# Swaps in a minibinder for trans-1,2-dihydrobenzene-1,2-diol dehydrogenase

The target is trans-1,2-dihydrobenzene-1,2-diol dehydrogenase isoform X1 from *Nycticebus coucang*.

Target sequence: MEAIWTCFFPASEALRSVLAQGTLGDLRVARAEFGKDLTHVPWPVDWAQAGRGLLDIGIYCLQFISMVFGGQKPEKISAMGRRHETGVDDTVSVLLQYPGGVHGSFTCSITAQLSNTALVISTKGMAQILDPCWCPTELVVQGQHKEFPLPPGPKECNFTNGIGMSYEAKHVRDCLCKGLKESPVIPLAESELLADILEEVRKALGVTFLQDKY

Starting binder: GEITVRFSRERHARAVEAVVRLIFGDLATVERDGDTLTVTFGEGISELIVARILYRSFFRIFVLSDDPDHPFTAEALADLVALFRKIDRLERNQ

Co-folded model of the target and the binder:
Amino acid sequence: MEAIWTCFFPASEALRSVLAQGTLGDLRVARAEFGKDLTHVPWPVDWAQAGRGLLDIGIYCLQFISMVFGGQKPEKISAMGRRHETGVDDTVSVLLQYPGGVHGSFTCSITAQLSNTALVISTKGMAQILDPCWCPTELVVQGQHKEFPLPPGPKECNFTNGIGMSYEAKHVRDCLCKGLKESPVIPLAESELLADILEEVRKALGVTFLQDKY
Amino acid sequence: GEITVRFSRERHARAVEAVVRLIFGDLATVERDGDTLTVTFGEGISELIVARILYRSFFRIFVLSDDPDHPFTAEALADLVALFRKIDRLERNQ
Repeated sequence: MEAIWTCFFPASEALRSVLAQGTLGDLRVARAEFGKDLTHVPWPVDWAQAGRGLLDIGIYCLQFISMVFGGQKPEKISAMGRRHETGVDDTVSVLLQYPGGVHGSFTCSITAQLSNTALVISTKGMAQILDPCWCPTELVVQGQHKEFPLPPGPKECNFTNGIGMSYEAKHVRDCLCKGLKESPVIPLAESELLADILEEVRKALGVTFLQDKY
Repeated sequence: GEITVRFSRERHARAVEAVVRLIFGDLATVERDGDTLTVTFGEGISELIVARILYRSFFRIFVLSDDPDHPFTAEALADLVALFRKIDRLERNQ
């Protein structure tokens, strides 16, 4: 799963700790945005129509929202999107309703630079993961900035917080050494849930485009 | 077991080599010959697991990175698609 390394970053762990302490009050909204302009590359239509490219970015947003809402299954999913003139799905916004009537939403794009941040809003405050939200080193909690510097590592891995893969690497090696079939941090059931949600998004986009005639 | 992947460019193989060495440590042997990467692993690791790690690593390096040393090009996209198709084939054979 593409977004797995993000959950092992200390900024993500700190956010989970803040949520568990309850100091932000009751959850209301989780939002994430992830967009990069990748239009200089000719995405093959058949590969992109299967949801690759766009939803390989979108999974990072969805994983954040799922983490905030405790891995619960959303009760409702709505998606709206756009296709580039070449036929490639290029932008999607997704709304998810969770038990208790609270909401998650994300926007992802392969044709536009977005804020690349993620946030949670609650009755007593908010927290925000700063750009780049998929490999975060900065968290703002109720206006207080917290930094989580990367560990030392090989220079060859120093591309856009790439040394942060060391957090995931320790977990992957441990699972392989023990012969574990699933991660205790990211269970198979959660991975299947996220895949099911993305498939529902893909189907909703397909239906929407077929209905957009004339 | 063993998996061999030929990338479109030597720089693609070199970048993935560094990341895969970080991930596997002593659990696998990683060798590069130009644009070709070979990962040798024990019986506790499957070809599918390694293929998925190669795909995720490539995506993070070339698609998600803003590093000018690792630009996302048409050739990088071709390598990404080839890795995905390899995963798809391995999943069908299970």

All structures and binding changes here come from a model's predictions for each variant, not from measurements.

## Trial 1: L64H

Binder Leu64, in helix 2, rests against target Phe34, Tyr60 and Trp134. What does histidine do here?

Prediction: Computed binding goes down, so the starting design remains the running best. Histidine meets the same rings and adds a backbone hydrogen bond to target Lys36, but its polarity probably suits this aromatic pocket less well.

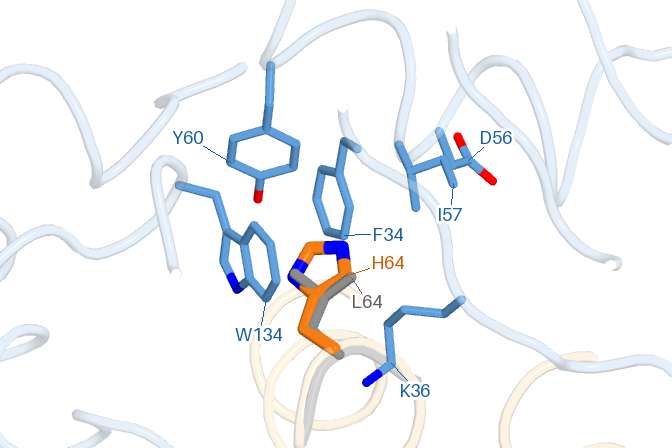
L64H beside target Phe34, Tyr60 and Trp134, with the old side chain gray, the new one orange and target residues blue. These views use one predicted model apiece and draw its polar contacts as dashes; only those that persist from model to model count as bonds in the text.

## Trial 2: R60A

Binder Arg60, in helix 2, touches target Trp5 and Met165, hydrogen-bonds to Glu2's backbone and forms a salt bridge with Glu168. What follows from trimming it to alanine?

Prediction: The swap is predicted to improve binding and joins the running best. Alanine only grazes the target, while binder Tyr55 gains a hydrogen bond to target Arg52. Removing bulk may let neighboring residues settle better.

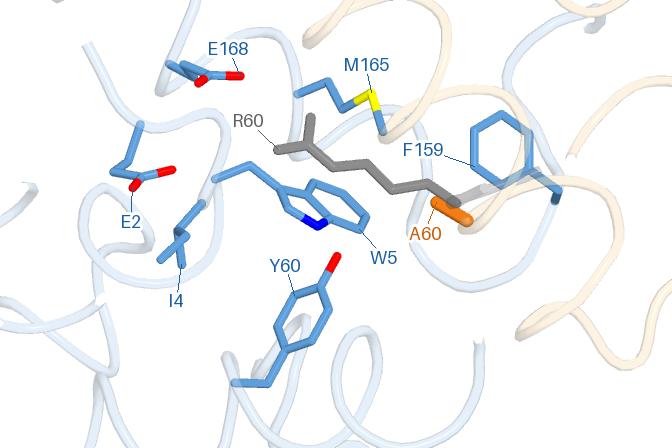
R60A near target Trp5, Met165 and Glu168.

## Trial 3: V19A

In helix 1, binder Val19 contacts target Phe159 and Met165. How does alanine compare?

Prediction: This variant is expected to be a weaker binder. Alanine scarcely reaches either residue, probably leaving the hydrophobic patch underfilled.

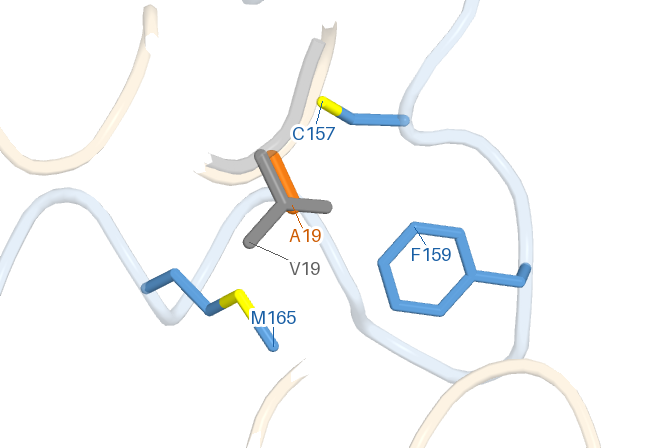
V19A with target Cys157, Phe159 and Met165.

## Trial 4: H12S+Y55I+L64E

Binder His12, in helix 1, has no lasting target contact. In helix 2, Tyr55 touches target Trp47 and hydrogen-bonds to Arg52 and Asp56, while binder Leu64 occupies the aromatic pocket. What happens with serine, isoleucine and glutamate, respectively?

Prediction: Predicted binding is much weaker. Neither Ser12 nor Ile55 holds a target contact, while Glu64 hydrogen-bonds to target Tyr60. Burying a charge and losing tyrosine's bonds are both plausible costs, but their effects cannot be separated.

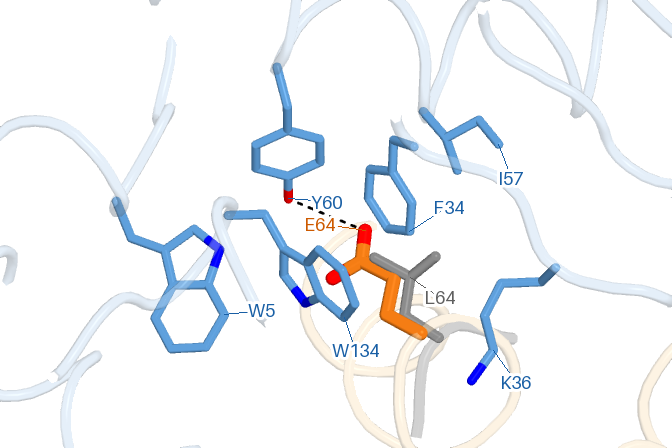
L64E among target Phe34, Tyr60 and Trp134.

## Trial 5: L27F

Leu27, in a binder loop, lies against target Leu176. What does phenylalanine bring?

Prediction: Computed binding is about the same, and leucine stays. The ring also reaches target Arg173 and Cys177, but the extra contact brings no evident benefit.

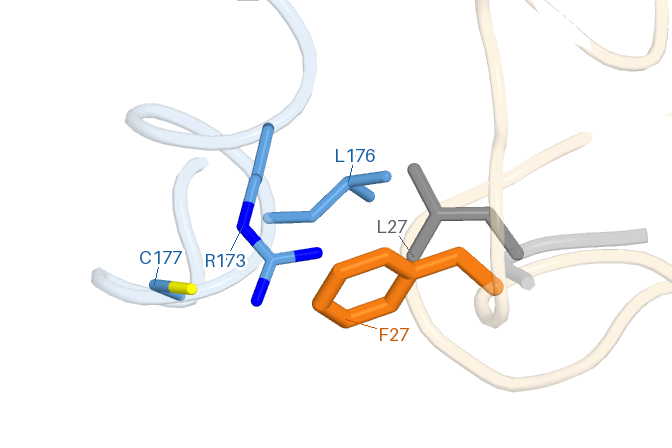
L27F beside target Arg173, Leu176 and Cys177.

## Trial 6: F72I

Binder loop residue Phe72 covers target Leu38, Val41 and Trp43 and makes a backbone hydrogen bond to His40. How does isoleucine fare?

Prediction: It is predicted to destabilize the complex. Of those partners only Val41 remains, suggesting that a branched chain cannot span this surface as the ring does.

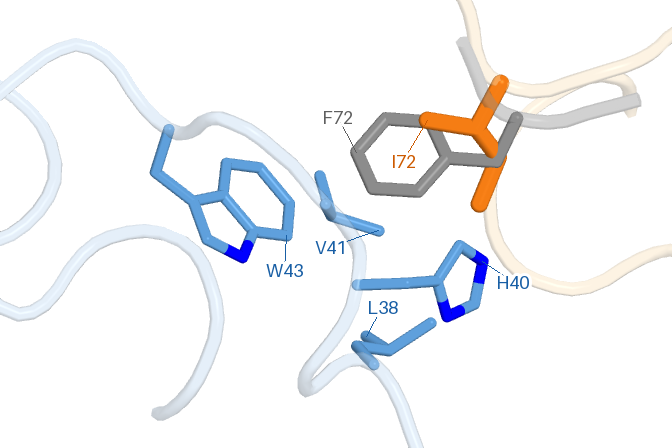
F72I with target Leu38, His40, Val41 and Trp43.

## Trial 7: L64P

In the running best, binder Leu64 touches target Ile57 as well as the aromatic pocket, with a backbone hydrogen bond to Lys36. What if it becomes proline?

Prediction: Computed binding drops sharply, and the model cannot place the binder reliably. Proline lacks a backbone amide hydrogen and may distort the end of helix 2.

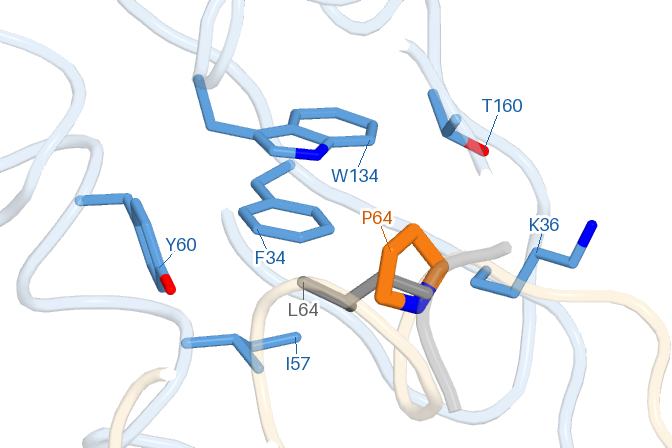
L64P near target Phe34, Lys36 and Tyr60.

## Trial 8: R56I

Binder Arg56, in helix 2, now forms a salt bridge with target Glu168, touches Trp5 and hydrogen-bonds to Ala3's backbone. What is the effect of isoleucine?

Prediction: The swap is predicted to impair binding severely. Isoleucine touches only target Glu2, and binder Leu22 loses target Met165 and Ser166. Arginine's reach and charge are probably both missed.

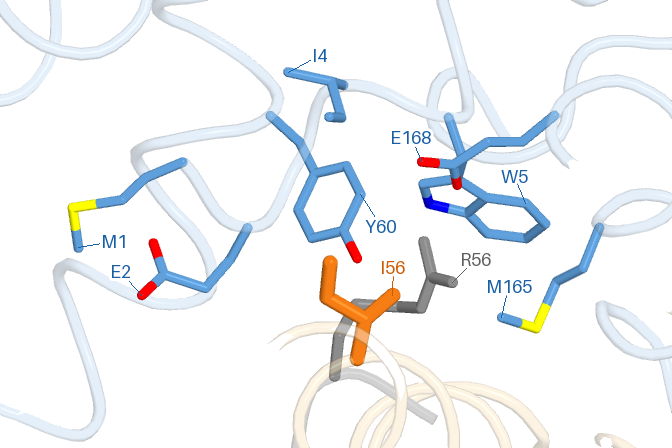
R56I near target Glu2, Trp5 and Glu168.

## Trial 9: F72H

Binder Phe72 spans target Leu38, Val41 and Trp43. How does histidine's ring compare?

Prediction: Predicted binding is weaker. Histidine keeps target Leu38 and Val41 but loses Trp43 and the bond to His40. Taken with F72I, this suggests a preference for a large nonpolar ring.

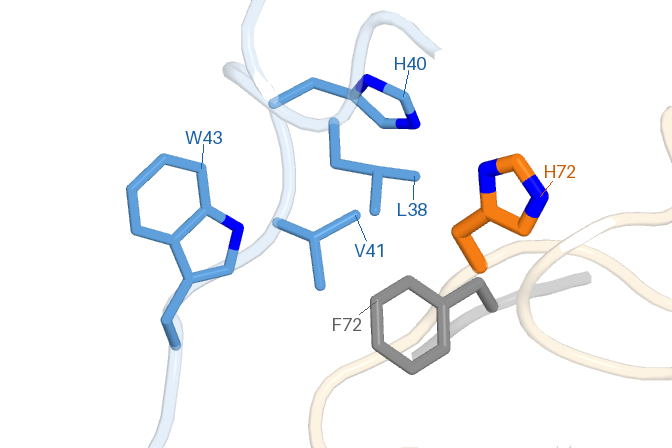
F72H beside target Leu38, Val41 and Trp43.

## Trial 10: Y55E+R56Q+D67W

Binder Tyr55 bonds to target Arg52 and Asp56, binder Arg56 pairs with target Glu168, and binder loop residue Asp67 touches target Phe159. What do glutamate, glutamine and tryptophan do together?

Prediction: The combination is expected to be a weaker binder. Glu55 disengages, Gln56 hydrogen-bonds to target Glu168, and Trp67 meets target Asn158 and Phe159. Losses along helix 2 may outweigh the added loop contact, though no swap is isolated.

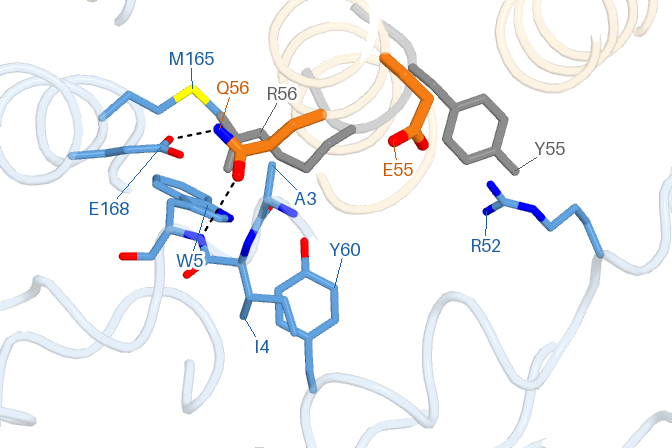
Y55E+R56Q near target Trp5, Arg52 and Glu168.

## Trial 11: L27E+D67N+F84D

Binder Leu27 touches target Leu176, and binder Asp67 touches target Phe159. Phe84, in binder helix 3, leans on target Trp47 and Arg52. What comes of glutamate, asparagine and aspartate, respectively?

Prediction: Together they are predicted to stabilize the complex, and all three enter the running best. Glu27 still touches target Leu176, Asn67 hydrogen-bonds to target Asn158's backbone, and Asp84 forms a salt bridge with target Arg52. Binder Ser65 and His70 gain hydrogen bonds too. Better polar pairing is a likely reason, but no single swap can be credited.

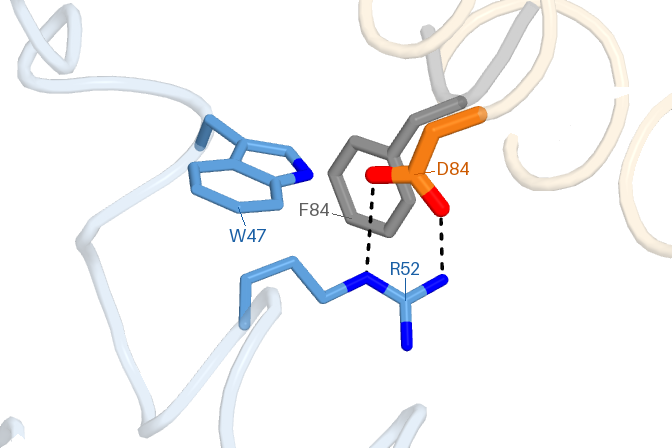
F84D beside target Trp47 and Arg52.

## Trial 12: L22E

Binder Leu22, in helix 1, sits against target Met165 and Ser166. What happens with glutamate?

Prediction: Computed binding goes down. Glutamate only brushes the target, and binder Ser65 loses its hydrogen bonds to target Thr160. A charge is probably a poor substitute for nonpolar contact with methionine.

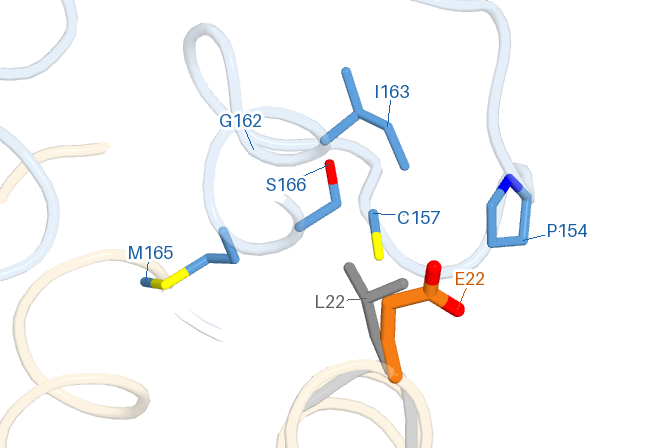
L22E near target Pro154, Met165 and Ser166.

## Trial 13: E27D

Binder Glu27 contacts target Leu176. What does shortening it to aspartate do?

Prediction: Predicted binding is essentially unchanged, and glutamate stays. Aspartate leaves target Leu176 and merely skims Arg173, suggesting that this position contributes little.

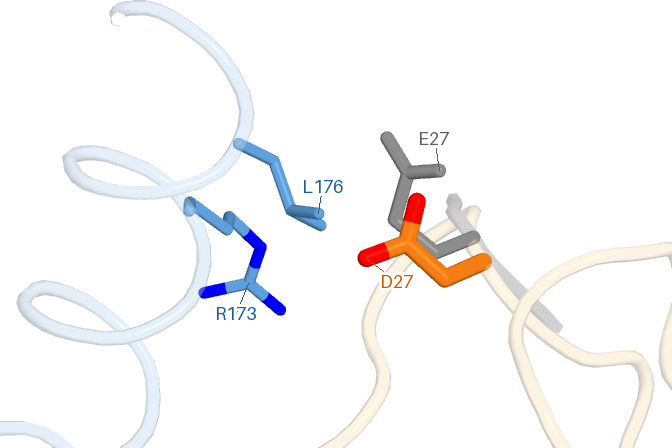
E27D with target Arg173 and Leu176.

## Trial 14: I23S+V63T+L64S

Binder Ile23, in helix 1, touches target Met165. In helix 2, Val63 meets target Leu38, and binder Leu64 fills the aromatic pocket. What if all three become small hydroxyl-bearing residues?

Prediction: This variant is expected to be a far weaker binder. The binder shifts, and although Thr63 retains target Leu38, both serines make little contact. Lost hydrophobic packing is the likely cause, with each swap's share unknown.

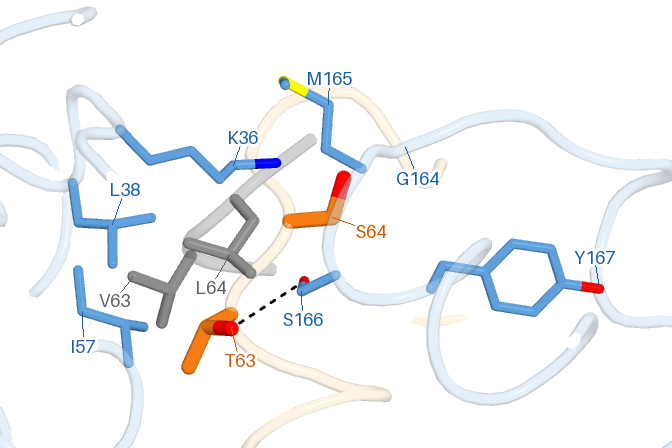
V63T+L64S near target Lys36, Leu38 and Ile57.

## Trial 15: I23F

Binder Ile23 rests on target Met165. How does phenylalanine fare?

Prediction: Computed binding holds roughly level, so isoleucine stays. The ring adds target Glu168, Ala169 and Val172, while binder Arg56 loses target Met165, perhaps offsetting the gain.

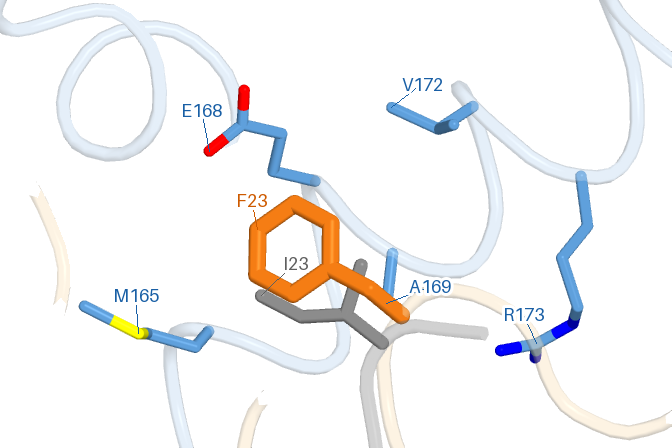
I23F beside target Met165, Glu168, Ala169 and Val172.

## Trial 16: R56F

Binder Arg56 lies along target Trp5 and Met165 and pairs with Glu168. What does phenylalanine do here?

Prediction: It is predicted to destabilize the complex greatly. The ring touches all three residues but cannot form the salt bridge, pointing, like R56I, to the value of the positive charge.

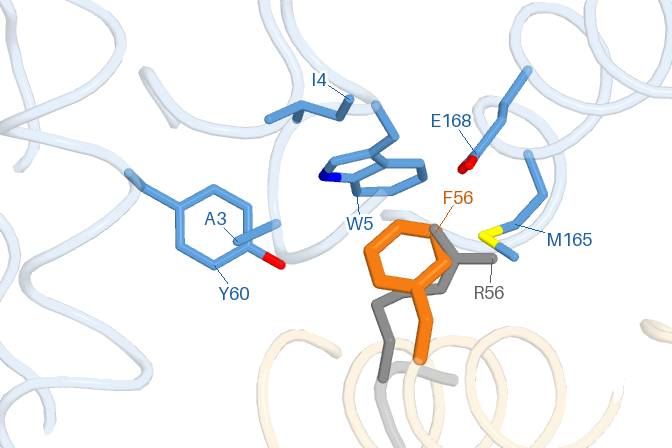
R56F with target Trp5, Met165 and Glu168.

## Trial 17: L64V

Binder Leu64 contacts target Phe34, Ile57, Tyr60 and Trp134, with a backbone bond to Lys36. How does valine compare?

Prediction: Valine is predicted to impair binding, leaving the running best unchanged. It keeps only target Phe34, so the pocket seems to require reach as well as nonpolar character.

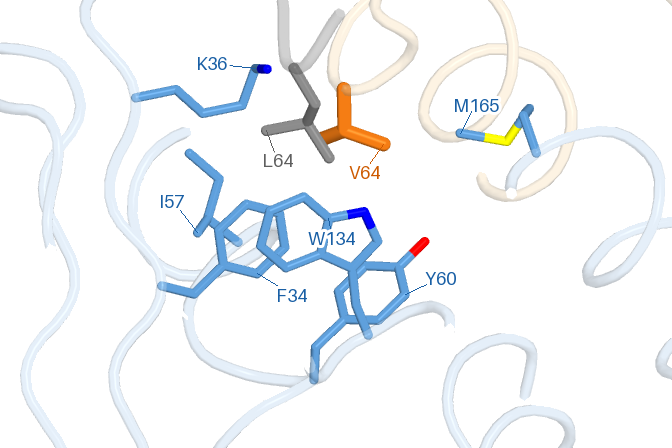
L64V among target Phe34, Ile57, Tyr60 and Trp134.

## The overall best: L27E+R60A+D67N+F84D

The design from trial 11 is expected to be a far stronger binder than the start, and its interface is modelled with confidence.

Final binder: GEITVRFSRERHARAVEAVVRLIFGDEATVERDGDTLTVTFGEGISELIVARILYRSFFAIFVLSDNPDHPFTAEALADLVALDRKIDRLERNQ

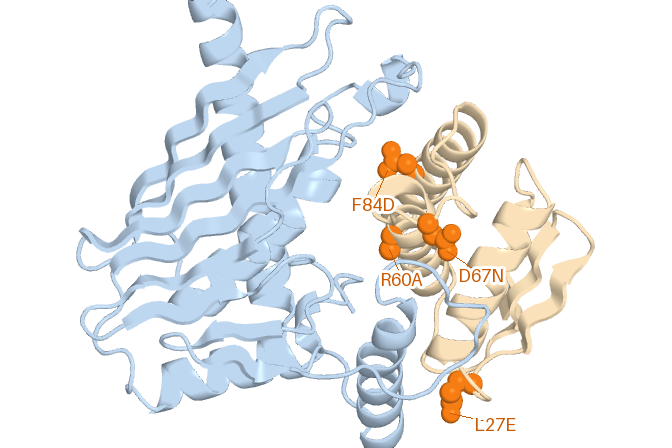
The final complex, with the target pale blue, the binder pale orange and the L27E+R60A+D67N+F84D side chains as orange spheres.

## What this target wants

The predictions favor a hydrophobic core of contacts: binder Leu64 in the target's Phe34, Tyr60 and Trp134 pocket, binder Phe72 over target Leu38 and Val41, and binder Val19 and Leu22 around target Met165. They also favor arginine at binder position 56, paired with target Glu168, and small alanine over arginine at 60.

Support for binder Tyr55 near target Asp56, Asn67 near target Asn158 and Asp84 near target Arg52 comes only from combined swaps. Binder position 27 tolerates varied side chains, and 23 accepts phenylalanine without a predicted gain.

The predictions argue against polar residues, shorter side chains or proline at binder position 64, hydrophobic replacements at 56, smaller residues at 19 or 72, and a negative charge at 22.